# Fitting a helical minibinder to a ferredoxin-type domain

A leucine at the end of an acidic helical stretch is the landmark of this site on a 2Fe-2S ferredoxin-type domain-containing protein from Ecdysozoa. Nearby runs a loop bearing cysteines, threonines and a glutamate. The starting design, a 66-residue minibinder, laid two helices across these features.

Target sequence: MYSFYTFRVEVTFVRANGERVKAKGKIGDSLLDVIVNNNIDFEGFGACEGTLTCSTCHLIFAKPDYDRLPEKPSDEELDMLDLAYELTDTSRLGCQITLSKDLQGLEVRVPATINDARS

Starting binder: NAAERRIRFNIRVFLTEARKRIRKVYERSRGSKALRRIKLKEAAHKIRKRLGRLLAHIARIIAAHQ

Structure prediction before any mutation:
Amino acid sequence: MYSFYTFRVEVTFVRANGERVKAKGKIGDSLLDVIVNNNIDFEGFGACEGTLTCSTCHLIFAKPDYDRLPEKPSDEELDMLDLAYELTDTSRLGCQITLSKDLQGLEVRVPATINDARS
Amino acid sequence: NAAERRIRFNIRVFLTEARKRIRKVYERSRGSKALRRIKLKEAAHKIRKRLGRLLAHIARIIAAHQ
Repeated sequence: MYSFYTFRVEVTFVRANGERVKAKGKIGDSLLDVIVNNNIDFEGFGACEGTLTCSTCHLIFAKPDYDRLPEKPSDEELDMLDLAYELTDTSRLGCQITLSKDLQGLEVRVPATINDARS
Repeated sequence: NAAERRIRFNIRVFLTEARKRIRKVYERSRGSKALRRIKLKEAAHKIRKRLGRLLAHIARIIAAHQ
């Protein structure tokens, strides 16, 4: 009954080793929210807790998925992205991407190297 | 004290990223003191904005712990 009312969007996170992790989030969740709310353990991921003060929520898209994203990264996101390891032309910070119905089935890669802010 | 550890961790993350930005400025401005000064001013401005976001986040952590 309420599942129609709380529209869910499925996203797949692909680890560097090829493991595929499917997770669901609500419209309005960021990709970081999806990872946190589903208790997905990507060690060191999202260290700044979505405040756009780190580059550890770096996600890599295939071009078709990248082109589905509705908004371009802000100057602040681009500045933080510049610090990420494994930066690509289709990289974004997951805390800055908000789920919508148009992103159903989105696939995103988690880079092998995440900034180690813990050391 | 979980809130204190969380706050210290966020500060360490901020400082780590700020140092990385400064390193990149030096690397990308090698051989030009004028370019370096311009880029350092830009970096300082962006780091101050990040500090504002960090302080707001710390305030939220404190409020949530009470």

All structures and binding effects here were computed, and none was measured in a laboratory. Each step made replacements in the template, the best design up to that point, and was compared with it.

## The acidic helix and the cysteine loop

Step 1 was R21I+R28K+R53Q. Binder R21 had formed salt bridges with target D79 and D82 and lain against L83, R28 had paired with D82, and R53 had held the target loop from T51 to T53. The variant's predicted affinity was far lower than the template's. No reliable bound arrangement emerged, so neither the new contacts nor the responsible replacement could be identified.

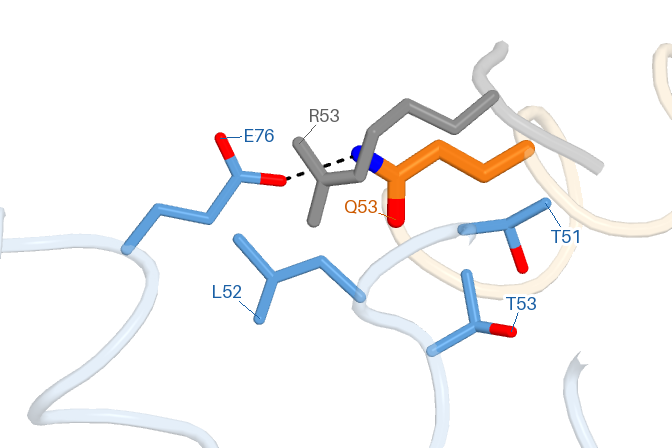
R53Q near target T51, L52, T53 and E76, with the old side chain gray, the new one orange and target residues blue. Here and below, any dashes link polar atoms that lie close in one sampled model; some don't hold up in repeat predictions, and the text doesn't count them.

Step 2, R28S, changed only the arginine paired with target D82. The computed binding call was essentially unchanged, and the template stayed. Serine made no lasting contact, but binder K24 moved from target L83 to D82, which may have compensated.

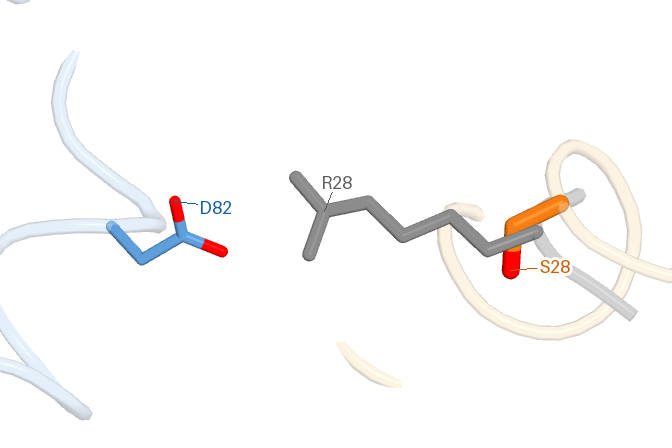
R28S beside target D82.

Step 3 was E17Q, at a glutamate that lay against target C54 and M80 and hydrogen-bonded to the side chain and backbone of S55. The complex was predicted to be about as tight as the template's. Glutamine kept the packing without those bonds, while binder K20 gained contact with target Y85. The charge therefore seemed dispensable when size and shape were preserved.

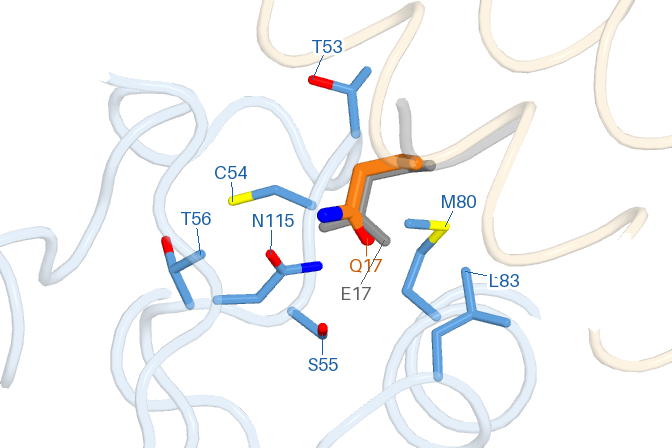
E17Q among target C54, S55 and M80.

## Around target L83

Step 4, K20F, replaced a lysine that rested on target L83 and hydrogen-bonded to its backbone and to N115. Against the template, the variant lost on predicted affinity. Phenylalanine still reached L83, but its ring cannot donate those hydrogen bonds, which probably explained the loss.

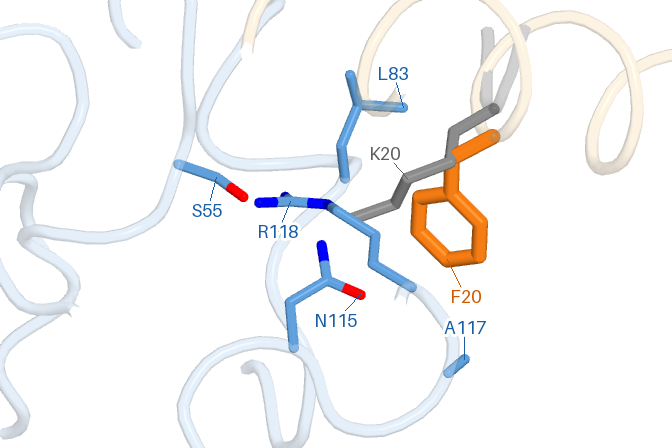
K20F near target L83 and N115.

Step 5 combined F9H+R12E+R28Q. Binder F9 had packed against target A47 and R118, R12 had grazed the target's C-terminal residues, and R28 had paired with D82. The binder was expected to bind about as before, and the template was retained. H9 only brushed A47, and E12 and Q28 held no stable contact. Binder K24 again switched to target D82, and K20 bonded to S55, perhaps offsetting the losses.

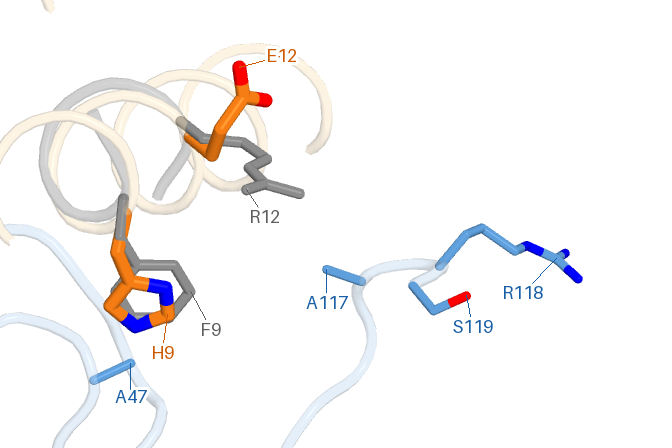
F9H+R12E near target A47, A117, R118 and S119.

Step 6 examined K24T, at a lysine lying against target L83. Predicted binding was diminished. Threonine scarcely reached the leucine, and binder E17 lost its bonds to target S55. A short, branched side chain apparently could not span the gap.

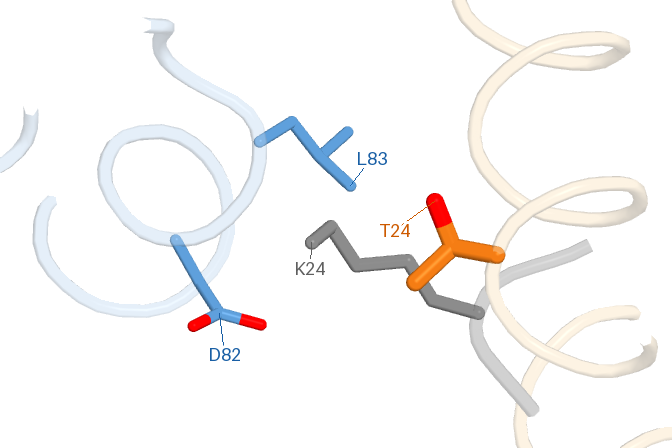
K24T beside target D82 and L83.

Step 7, K20M, returned to the lysine contacting target L83 and N115. Affinity, as modelled, was far lower than the template's. Methionine only skimmed both residues, and binder N10 lost its bond to target E49. Since methionine is nearly as long as lysine, this result, like K20F, pointed to the charged amino group as the likely requirement.

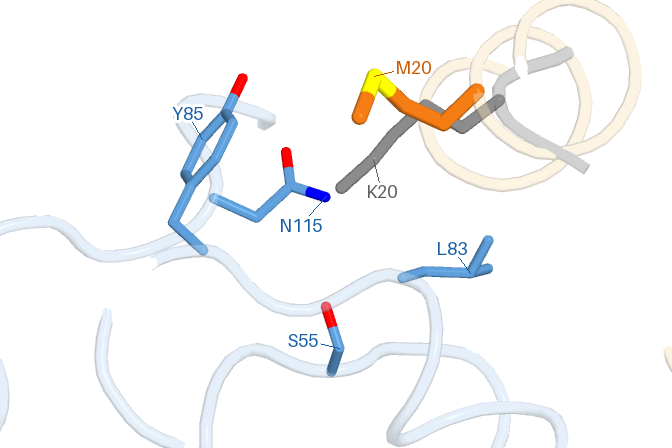
K20M near target L83, Y85 and N115.

Step 8 was E17Y, at the glutamate contacting target C54, S55 and M80. The prediction was for weakened binding. Tyrosine lay against target T53, M80 and L83, giving up C54 and S55, and binder R50 came off M80. Glutamine had been tolerated without the S55 bonds, so the ring's bulk was the more plausible problem.

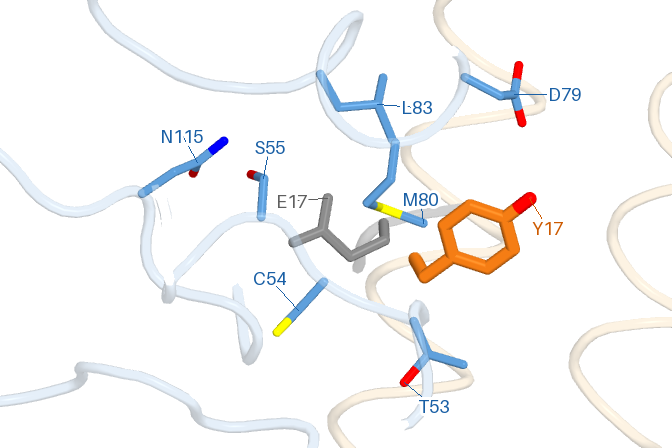
E17Y among target T53, C54, S55, M80 and L83.

## Along the binder's first helix

Step 9, F9Y, added a hydroxyl to the ring that packed against target A47 and R118. The complex was predicted to be tighter, and this variant became the template. Tyrosine stayed on A47, while binder E17 gained packing with target S55 and K20 with Y85. The helix may have seated better, but no hydrogen bond from the new hydroxyl appeared to explain the gain.

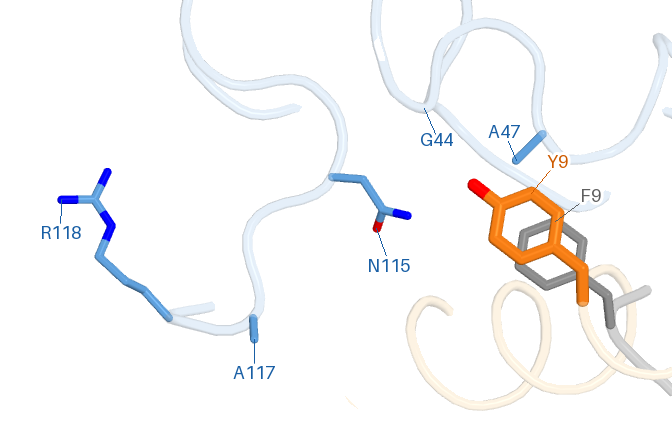
F9Y near target A47 and R118.

Step 10 was K24A, again at the lysine on target L83. The variant lost to the template on computed affinity. Alanine kept no contact, and binder E17 no longer packed against target S55. Together with K24T, this suggested that the position needed enough length to reach either L83 or D82.

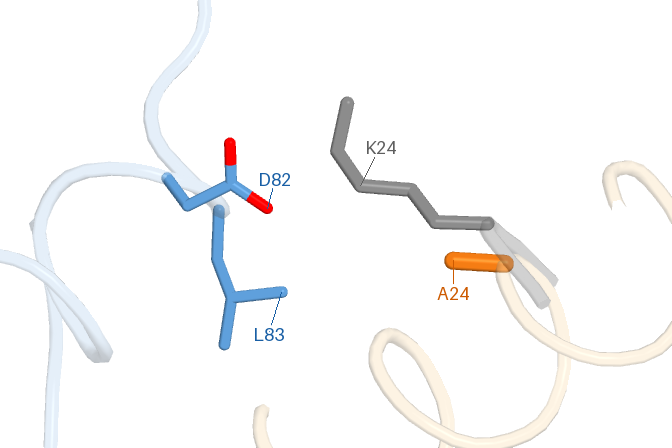
K24A beside target D82 and L83.

Step 11, N10Q, lengthened an asparagine that hydrogen-bonded to target E49. The binder was now predicted to bind more readily, and the replacement joined F9Y in the template. Glutamine kept the E49 bond, added one to the backbone of target A47 and lay against C48. Its extra methylene seemingly let the amide engage more of the loop, outweighing packing lost by binder R6, V13 and E17.

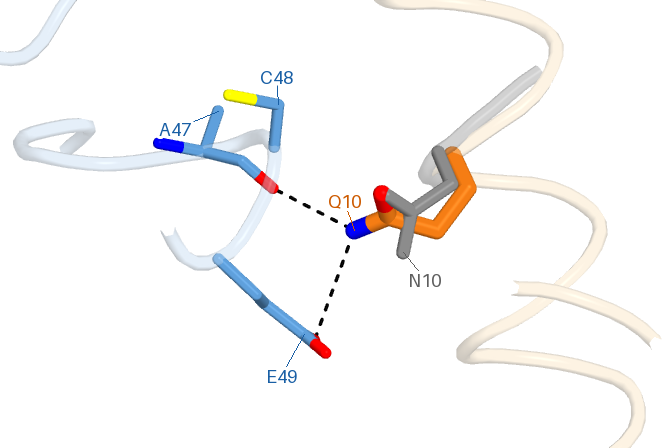
Q10 replacing asparagine (N10Q) against target A47, C48 and E49.

Step 12 examined R6H+E17A+R28K. Binder R6 had formed a salt bridge with target E49, E17 had contacted C54 and S55, and R28 had paired with D82. Modelled binding was reduced. H6 still hydrogen-bonded to E49, but A17 made only glancing contacts, K28 made no stable ones, and Q10 lost its E49 bond. The space left at position 17 was a plausible cause, though it was not tested alone.

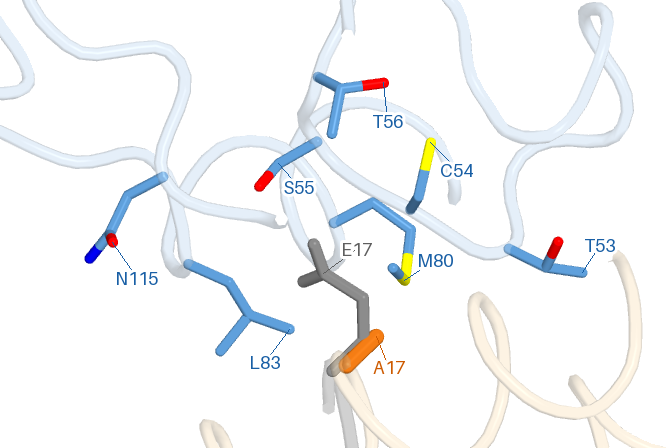
E17A near target T53, C54, S55, M80 and L83.

## Target M80 and the loop beside it

Step 13 was R21M+K41R+R50M. Binder R21 and R50 had both formed salt bridges with target D79, while packing against L83 and M80 respectively. R50 had also bonded to the target backbone at L52 and E76, and K41 had no regular partner. Predicted affinity was higher, and all three replacements entered the template.

M21 kept the contact with L83 and M50 the one with M80, while R41 stayed clear of the target. Binder R53 gained a bond to the backbone of target L52 and packing against E76. Methionines may have suited these nonpolar partners better than crowded arginines did, but the credit could not be divided among the replacements.

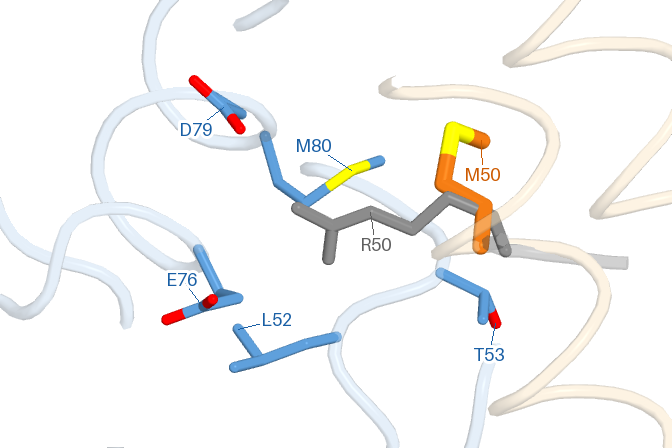
R50M near target L52, E76, D79 and M80.

Step 14, R53N, shortened the arginine that bonded to the backbone of target T51 and L52 and lay against L52 and E76. The computed call was weaker binding. Asparagine kept the T51 bond and touched target T53, but lost L52 and E76. It probably lacked the reach and hydrogen-bond donors to hold the loop and helix together.

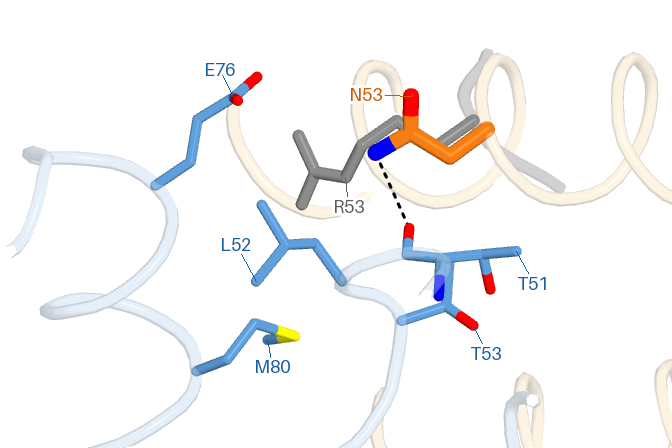
R53N near target T51, L52, T53 and E76.

Step 15 combined E17D+M21R+R53I. Binder E17 had contacted target C54, S55 and L83, M21 had rested on L83, and R53 had spanned T51, L52 and E76. The complex was predicted to be far looser. D17 retained only L83, and I53 lay against target T51 and T53 without hydrogen bonds. R21 recovered its salt bridge with D79, but binder K49 lost its own with E76. Losing the loop backbone bonds at both 17 and 53 may have cost the most.

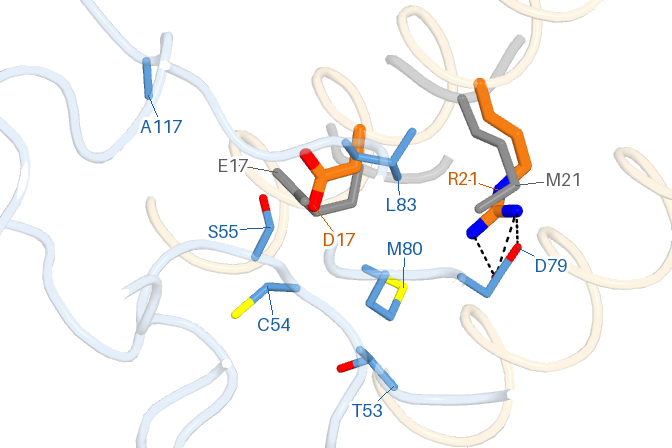
E17D+M21R near target C54, S55, D79 and L83.

## Target A117, A47 and the neighboring loop

Step 16, T16R, replaced a threonine resting on target A117. The variant roughly tied with the template on predicted affinity and was not carried forward. Arginine brushed target A47, T56, N115, D116 and S119 without settling on any, which suggested a tolerant position at the rim.

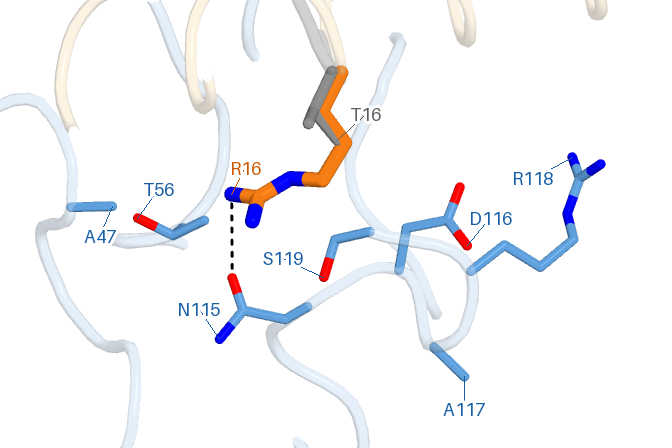
T16R near target N115, D116, A117 and S119.

Step 17 was V13Y, at a valine packed against target A47. The binder was expected to bind less readily. Tyrosine kept A47, reached T56 and hydrogen-bonded to N115, while binder K20 lost contact with target Y85. The added contacts did not explain the decline, though the large ring may have shifted the helix.

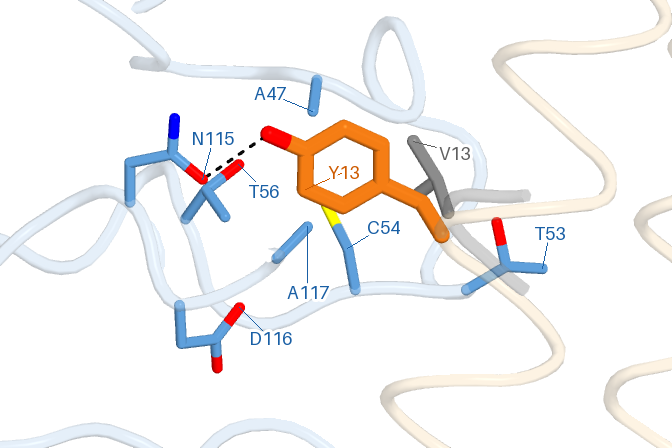
V13Y among target A47, T56 and N115.

Step 18 examined Q10G+K24R+R53F. Binder Q10 had engaged target A47, C48 and E49, K24 had lain on L83, and R53 had bonded to the backbone of T51 and L52. Predicted binding was greatly diminished. R24 added bonds to the backbone of target D82 and L83, but G10 lost all stable contact, and F53 packed against the target without hydrogen bonding. Losses on the loop were the likely cause, and glycine may also have destabilized the binder's helix.

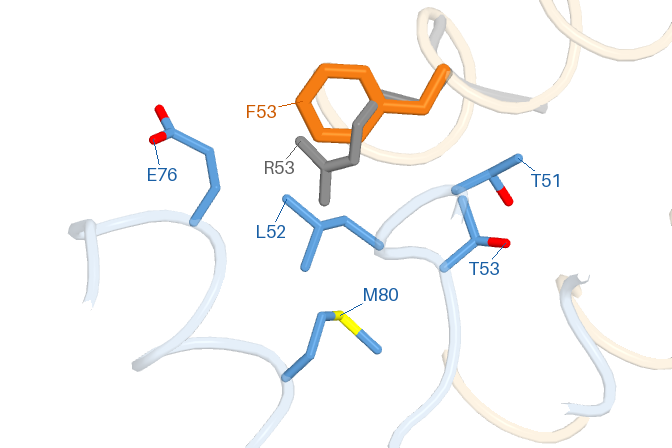
R53F near target T51, L52, T53 and E76.

## What this target wants from a binder

The best design came from step 13 and carried F9Y+N10Q+R21M+K41R+R50M. Its interface was modelled with confidence, and its predicted binding was far better than the starting design's.

Final binder: NAAERRIRYQIRVFLTEARKMIRKVYERSRGSKALRRIKLREAAHKIRKMLGRLLAHIARIIAAHQ

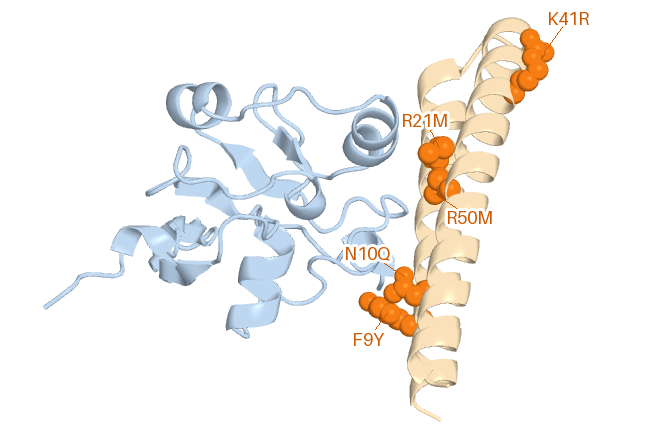
The final complex, with the target pale blue, the binder pale orange and side chains that differ from the start shown as orange spheres.

The predictions favored long polar side chains able to reach the target's backbone: Q10 at A47, K20 at L83, and R53 at T51 and L52. They also favored tyrosine at binder position 9, compact valine at 13, glutamate or glutamine at 17, and a long side chain at 24. Methionines at 21 and 50 suited target L83 and M80, although they were tested only as part of a group.

Binder R6 and H57 at target E49, and K46 and K49 at the acidic helix, completed the interface, but none was varied alone. Positions 16 and 28 appeared tolerant. The predictions weighed against nonpolar replacements at 20, short residues at 24, bulky rings at 13 or 17, and giving up the arginine at 53.